# Substitutions in a nanobody designed against an ArsR family regulator

The target is an ArsR family transcriptional regulator from Thermoprotei.

Target sequence: MRRPVPIEALIMDLIRDKGDMWFNDLMQALRAWYPDVTEKEVLMALMRLELSRLIIVQKVVRKDGATYHIRVVKD

Starting nanobody, numbered sequentially along the chain: EVQLVESGGGVVQPGGSLRLSCAASGFIFSRKTMYWYRQAAGIERELIASILGEDYTYYVDSVKGRFTISRDNSENTMYLQMNSLRAEDTGLYYCASLNLRAMFRGGKLPFYWGQGTLVTVSS

In silico complex, binder last:
Amino acid sequence: MRRPVPIEALIMDLIRDKGDMWFNDLMQALRAWYPDVTEKEVLMALMRLELSRLIIVQKVVRKDGATYHIRVVKD
Amino acid sequence: EVQLVESGGGVVQPGGSLRLSCAASGFIFSRKTMYWYRQAAGIERELIASILGEDYTYYVDSVKGRFTISRDNSENTMYLQMNSLRAEDTGLYYCASLNLRAMFRGGKLPFYWGQGTLVTVSS
Repeated sequence: MRRPVPIEALIMDLIRDKGDMWFNDLMQALRAWYPDVTEKEVLMALMRLELSRLIIVQKVVRKDGATYHIRVVKD
Repeated sequence: EVQLVESGGGVVQPGGSLRLSCAASGFIFSRKTMYWYRQAAGIERELIASILGEDYTYYVDSVKGRFTISRDNSENTMYLQMNSLRAEDTGLYYCASLNLRAMFRGGKLPFYWGQGTLVTVSS
């Protein structure tokens, strides 16, 4: 079904509430309301928000793969 | 205590304009995405616009180019400038903010809501 708000808006509220989030935690929170959301969709939304200077997305490489840490700009 | 209070609704002819206001309190306004919803008779509330940052806005297609959402963080107030109004814009207009502390229920996002302001577009 259609989503009542754009995922960028929900992402911003979630991240601003905590100041920062790990990508897996963001995905879990988003899927509570939008169970069909994909990692690709969320990464694309994060890129749009970062290009607009609302967030910083930091890629973190570990032995078990790469993930992302996301934080708000200037809070 | 979160409070959202809409104002500025009224009766206007097609093609006319109205400016709605939403006064907010009980949270750090500048840190929140703010939303405008509307509800026509017999229909669930529908999102029409949101504002994530001063220059980052979203509109549904039916209002795009006619409505402008804005905010004044120093006054804790959000606005909706509605131009080129049509009969189908008639409805109760709500401002909203996401209640991140509420439990998820029934697939609906948990918002704080104002009481709404009525917009009637009729000739």

All structures and binding effects here are computed, and would take experiments to confirm.

## CDR1 and its neighboring loops

The CDR1 mutant Arg31Glu/Thr33Asp is predicted to bind far more weakly than the starting design, which remains the template. Arg31 only grazes target Asp13 and Arg16, but Thr33 packs against target Ala9 and hydrogen-bonds to Asp13 through both backbone and side chain. The mutant cannot be placed reliably, plausibly because its new carboxylates repel that aspartate.

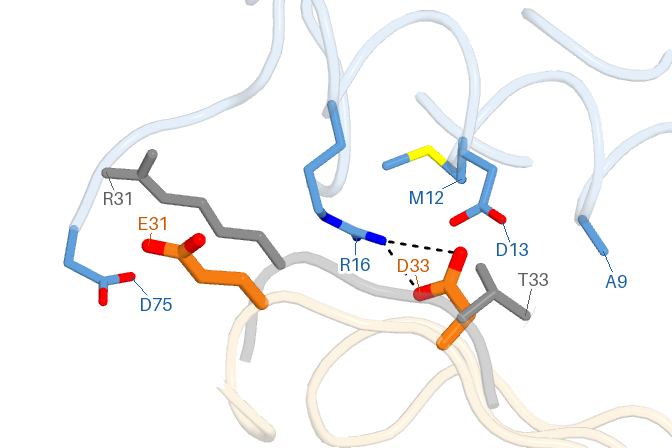
Arg31Glu/Thr33Asp near target Ala9, Asp13 and Arg16, with old side chains gray, new ones orange and target residues blue. Here and below, any dashes link polar atoms that lie close in one sampled model; the discussion ignores those that don't recur across predictions.

Lys32Gly/Tyr35Phe, also in CDR1, lowers predicted affinity. Phe35 keeps the tyrosine's contacts with target Val5 and Ala9, while Gly32 gives up a light touch on target Asp13 and Arg16. Binder Leu109 also leaves target Leu10. The lost charge, the lost hydroxyl or a looser loop could be responsible.

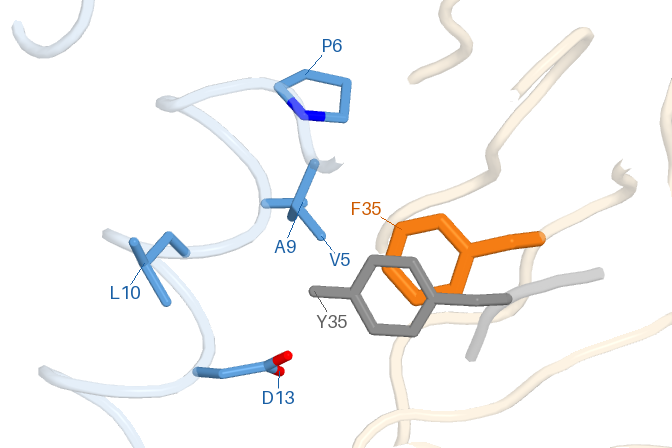
Tyr35Phe beside target Val5 and Ala9.

Tyr56Lys/Leu98Arg is predicted to destabilize the complex. In CDR2, Tyr56 lies across target Glu8, Leu49, Ser52 and Leu54, while in CDR3, Leu98 brushes target Leu10 and Asp13. No dependable pose emerges, suggesting that at least one of these partly nonpolar sites resists a charge.

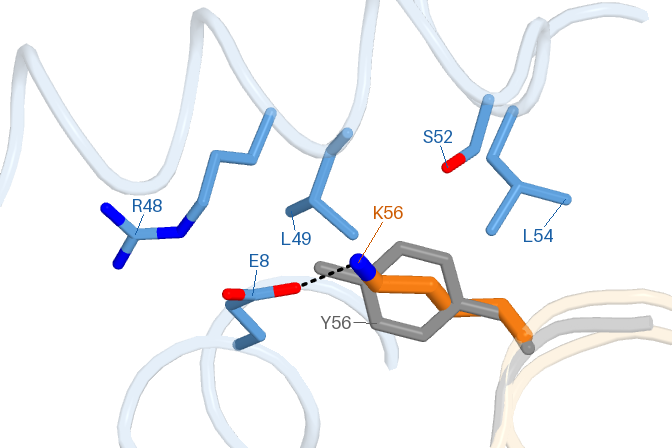
Tyr56Lys among target Glu8, Leu49, Ser52 and Leu54.

Ser50Met/Pro110Leu is predicted to be neutral and is not kept. In CDR2, methionine packs against target Pro6 and Ala9, where serine hardly reaches Pro6. In CDR3, position 110 loses target Trp33, while binder Phe104 gains target Leu14. These changes may cancel, or each may matter little.

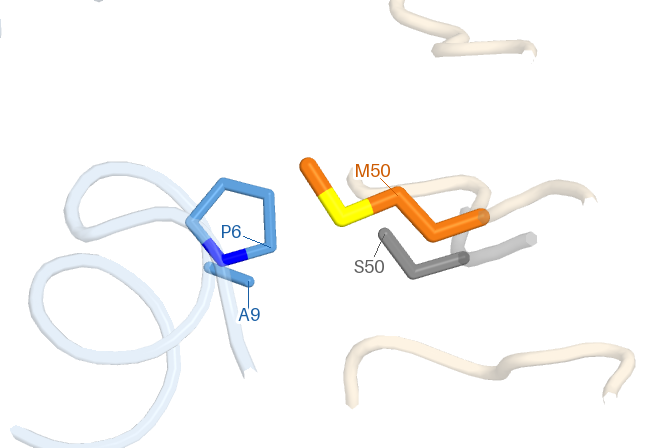
Ser50Met next to target Pro6 and Ala9.

With Lys32Ile/Leu100Arg, predicted affinity is much lower. Leu100 in CDR3 rests on target Asp13, Leu14 and Asp17, so arginine might seem a good match, yet the mutant finds no convincing pose. Losing either the leucine's packing or the Lys32 charge near target Asp13 could explain this.

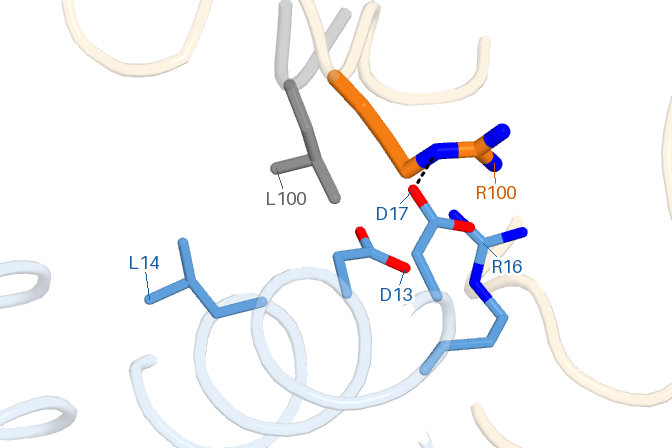
Leu100Arg near target Asp13, Leu14 and Asp17.

## CDR3 and the surface around target Trp33

Thr33Ser/Leu109Phe is predicted to strengthen binding and becomes the template. Ser33 keeps both hydrogen bonds to target Asp13 but no longer packs against Ala9. In CDR3, Phe109 retains target Pro4, Val5 and Trp33 and trades Leu10 for Tyr34. Binder Leu98 and Leu100 also reach target Trp33, and binder Phe111 reaches target Pro4. A broad ring plausibly suits this patch of proline and aromatic residues, although the pair alone cannot assign credit.

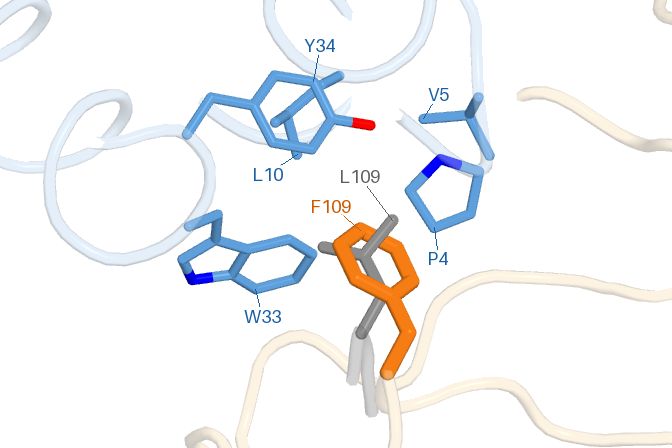
Leu109Phe among target Pro4, Val5, Leu10, Trp33 and Tyr34.

Leu98Phe/Phe109Tyr is expected to be a far weaker binder. Phe98 holds target Val5, Leu10 and Asp13 but loses Trp33, and Tyr109 retains only a glancing contact with that tryptophan. Extra bulk at 98 or the cost of burying a hydroxyl at 109 may displace the loop.

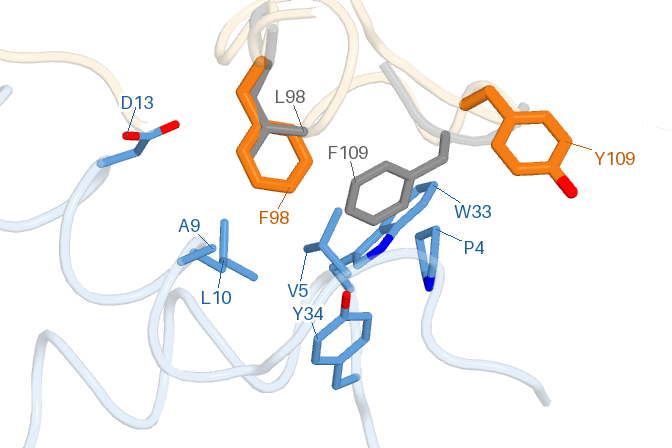
Leu98Phe/Phe109Tyr with target Val5, Leu10, Asp13 and Trp33.

Leu98Asp alone is predicted to be strongly deleterious. The leucine sits among target Val5, Leu10, Asp13 and Trp33, and the mutant has no well-defined binding mode. Aspartate probably pays twice, by shedding water in a nonpolar site and by facing another acid.

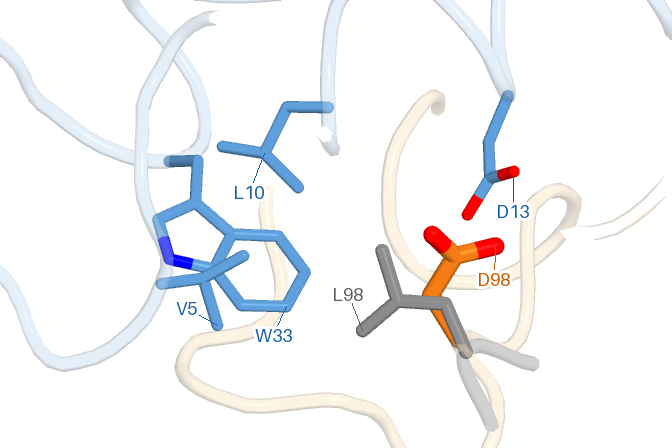
Leu98Asp among target Val5, Leu10, Asp13 and Trp33.

Predicted affinity falls with Ser30Gly/Phe109Leu. Gly30 in CDR1 loses a marginal contact with target Arg16. Leu109 keeps target Pro4, Val5 and Trp33 but misses Tyr34, and binder Leu98 and Phe111 lose target Trp33 and Pro4, respectively. This reversal of earlier gains fits a preference for phenylalanine, though the glycine may contribute.

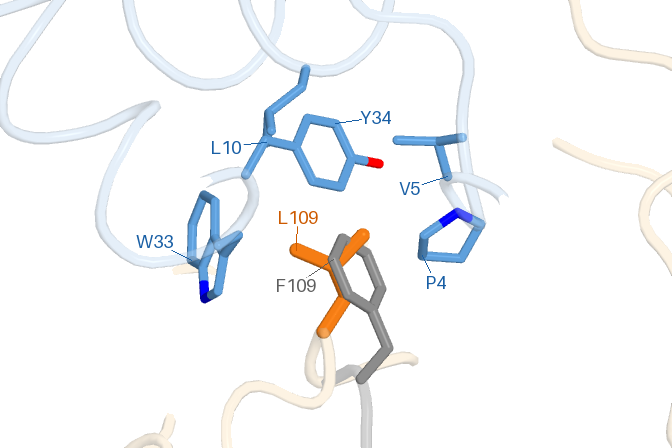
Phe109Leu beside target Pro4, Val5, Trp33 and Tyr34.

## CDR2 and the surface around target Glu8

Leu52Tyr is predicted to weaken binding. Both residues pack against target Glu8, Ala9 and Met12, and tyrosine adds Leu49 and Leu54. However, the backbone hydrogen bond to target Arg16 disappears, and binder Leu100 leaves target Trp33. The larger ring may shift the backbone at a cost its extra contacts cannot repay.

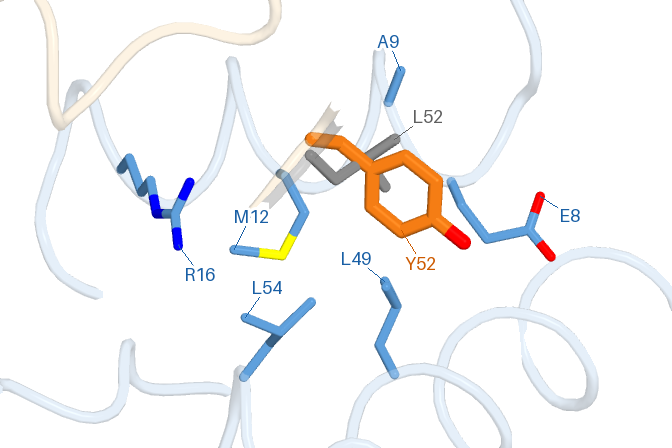
Leu52Tyr with target Glu8, Met12, Arg16, Leu49 and Leu54.

Tyr58Ile is predicted to stabilize the complex and joins the template. Tyrosine contacts target Pro6, whereas isoleucine reaches both Pro6 and Glu8. A compact branched side chain may fit better here, but binder Leu98 and Leu100 both lose target Trp33, so the contacts do not fully explain the gain.

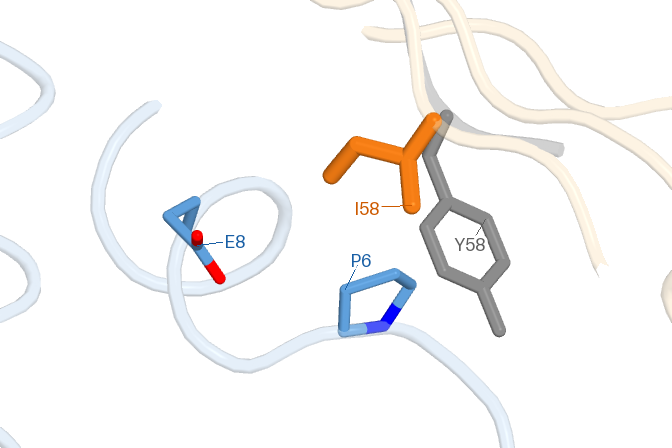
Tyr58Ile next to target Pro6 and Glu8.

## Packing along CDR3

Pro110Ala raises predicted affinity and is carried forward. Alanine gives up the proline's contact with target Trp33, but the backbone of binder Gly107 now hydrogen-bonds to that residue. Binder Leu98 gains target Leu10, and binder Phe104 replaces Leu100 against target Leu14. The benefit seems indirect: removing the rigid proline may let the loop settle differently.

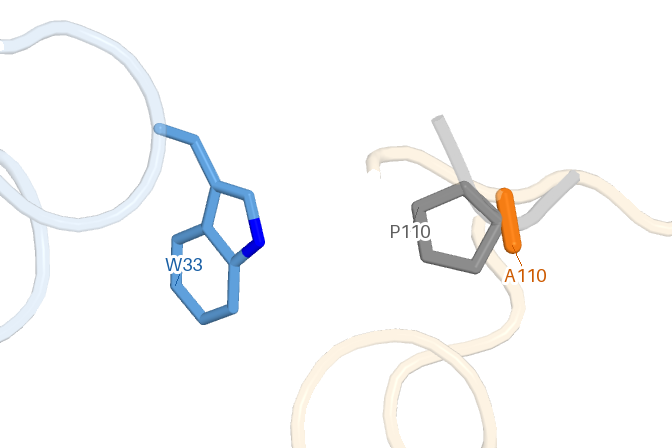
Pro110Ala near target Trp33.

Phe109Thr/Phe111Tyr is predicted to destabilize the complex severely. Phe109 in this template spans target Pro4, Val5, Leu10, Trp33 and Tyr34, whereas threonine holds none of them steadily. Tyr111 keeps target Val5 but loses Pro4, and binder Phe104 and Gly107 release target Trp33. Threonine is probably too small and polar for the patch, although the hydroxyl at 111 may also hurt.

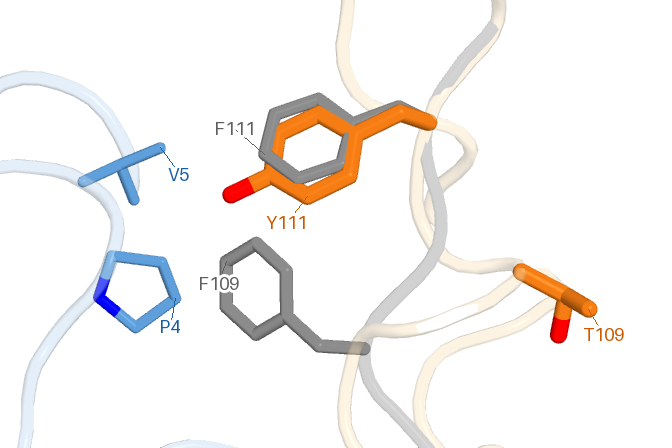
Phe109Thr/Phe111Tyr near target Pro4 and Val5, with the old binder laid onto the new pose.

For Leu98Lys, predicted affinity is far lower. Like leucine, lysine packs against target Leu10 and Asp13, and it adds a salt bridge to Asp13 and a hydrogen bond to the target's Ala9 backbone. Yet binder Lys32 loses its own bridge to that aspartate. One ion pair merely replaces another, probably at the price of burying a charge.

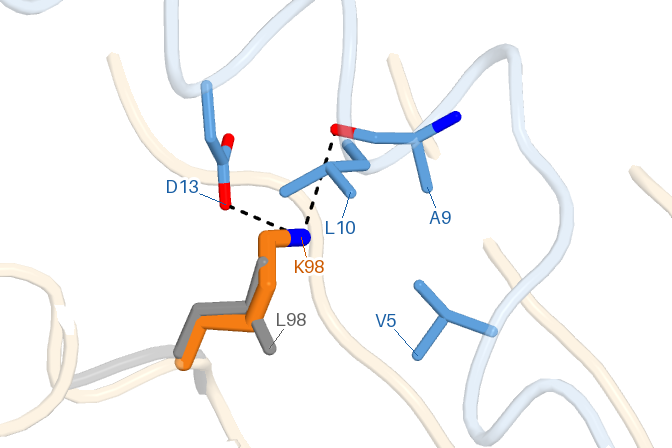
Leu98Lys among target Ala9, Leu10 and Asp13.

Met103Leu/Phe109Pro is expected to be a weaker binder. Leu103 keeps target Trp33 and adds Leu14, but Pro109 covers only target Pro4 and Trp33. Binder Phe104 also exchanges target Trp33 for Lys18. Reduced coverage at 109 is a likely cause, though it is not isolated.

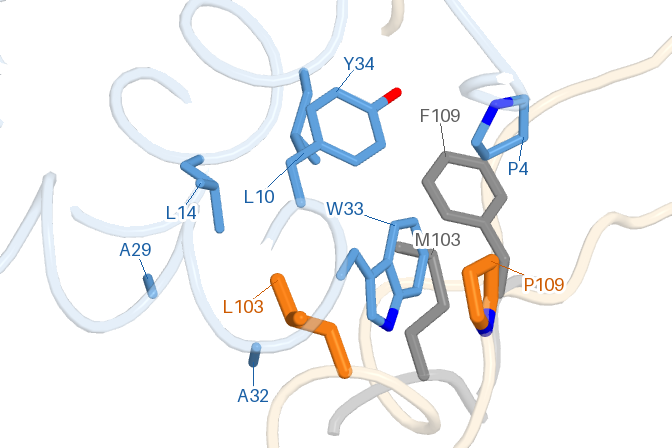
Met103Leu/Phe109Pro with target Pro4, Leu14, Trp33 and Tyr34.

## CDR1 and the helix bearing target Asp13

Arg31Ala leaves predicted affinity about the same, and the template is unchanged. Either side chain only skims target Asp13 and Arg16, suggesting that the arginine contributes little.

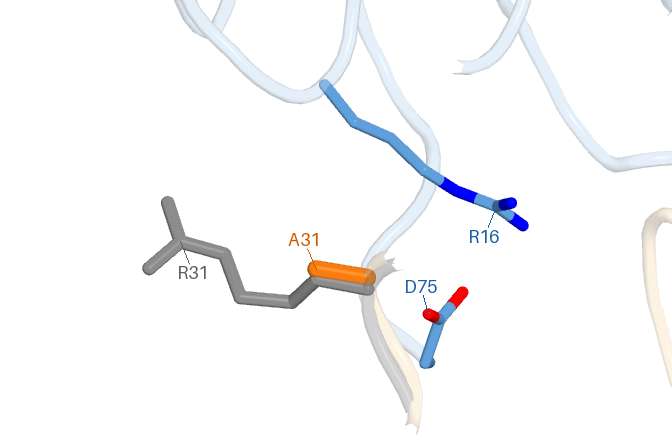
Arg31Ala near target Arg16 and Asp75.

Tyr35Trp/Phe109Met is predicted to weaken binding greatly. Trp35 contacts target Val5 and Ala9 just as tyrosine does, while Met109 keeps target Pro4, Trp33 and Tyr34 but loses Val5 and Leu10. The indole may crowd its site, or flexible methionine may be a poor substitute for a flat ring.

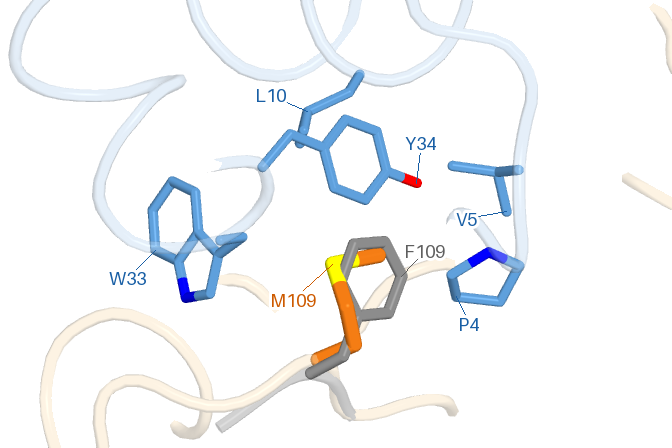
Phe109Met among target Pro4, Val5, Leu10, Trp33 and Tyr34.

Ser33Thr/Asp55Ser is predicted to be neutral and is not adopted. Thr33 regains target Ala9 and preserves the hydrogen bonds to Asp13, while binder Leu98 loses target Leu10. Position 55 in CDR2 makes no lasting contact with the target in either form.

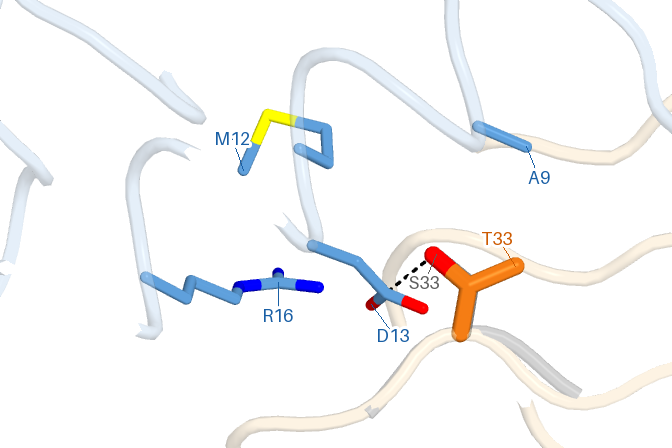
Ser33Thr, from the double mutant, beside target Ala9 and Asp13.

Ser33Thr by itself also has little effect on predicted affinity, so serine stays. Both residues hydrogen-bond to target Asp13, and threonine's added packing against Ala9 brings no evident benefit. This suggests that the earlier gain from Thr33Ser/Leu109Phe comes mainly from the phenylalanine.

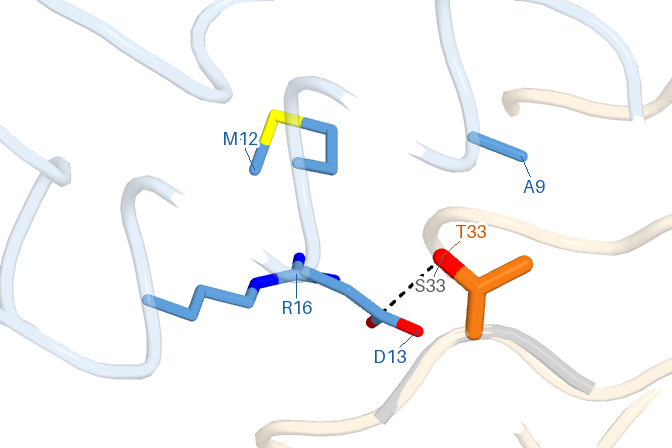
Ser33Thr alone beside target Ala9 and Asp13.

## The interface as a whole

The best design is Thr33Ser/Tyr58Ile/Leu109Phe/Pro110Ala. It is expected to be a much stronger binder than the starting nanobody, and its interface is modelled with confidence.

Final sequence: EVQLVESGGGVVQPGGSLRLSCAASGFIFSRKSMYWYRQAAGIERELIASILGEDYTIYVDSVKGRFTISRDNSENTMYLQMNSLRAEDTGLYYCASLNLRAMFRGGKFAFYWGQGTLVTVSS

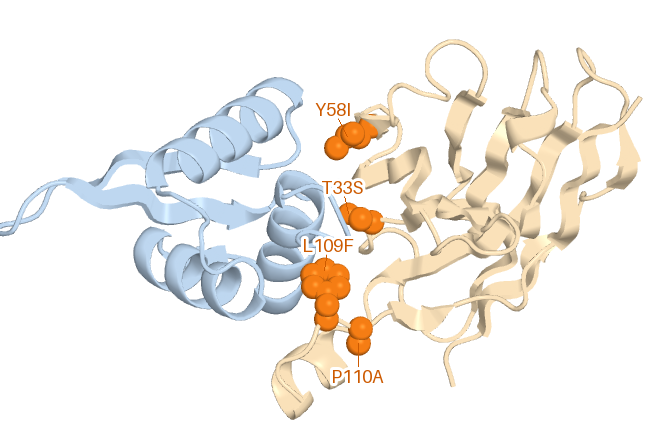
The final complex, with the target pale blue, the binder pale orange and side chains that differ from the start as orange spheres.

The predictions favor hydrophobic CDR3 packing around target Pro4, Val5, Leu10, Trp33 and Tyr34. Phenylalanine at binder position 109 appears central: every mutant replacing it fares worse, although each carries a second substitution. Binder Leu98 outperforms either charge, and alanine is preferred to proline at 110. Binder Leu100, Met103, Phe104 and Phe111 extend the packing.

In CDR1, the predictions favor a small hydroxyl residue, serine or threonine, at position 33 to hydrogen-bond with target Asp13. Binder Lys32 supplies a salt bridge to the same acid, and binder Tyr35 covers target Val5 and Ala9. In CDR2, leucine at 52 and isoleucine at 58 are both preferred to tyrosine, while binder Tyr56 hydrogen-bonds to target Glu8 and lies against Leu49 and Leu54.

The changes to avoid are a charge at binder position 98, tyrosine at 52 and probably anything smaller or more polar at 109. Paired substitutions also caution against acids facing target Asp13 and against charging binder positions 56 or 100. On this target, a nearby acid is not enough reason to exchange a packed hydrophobic side chain for a basic one.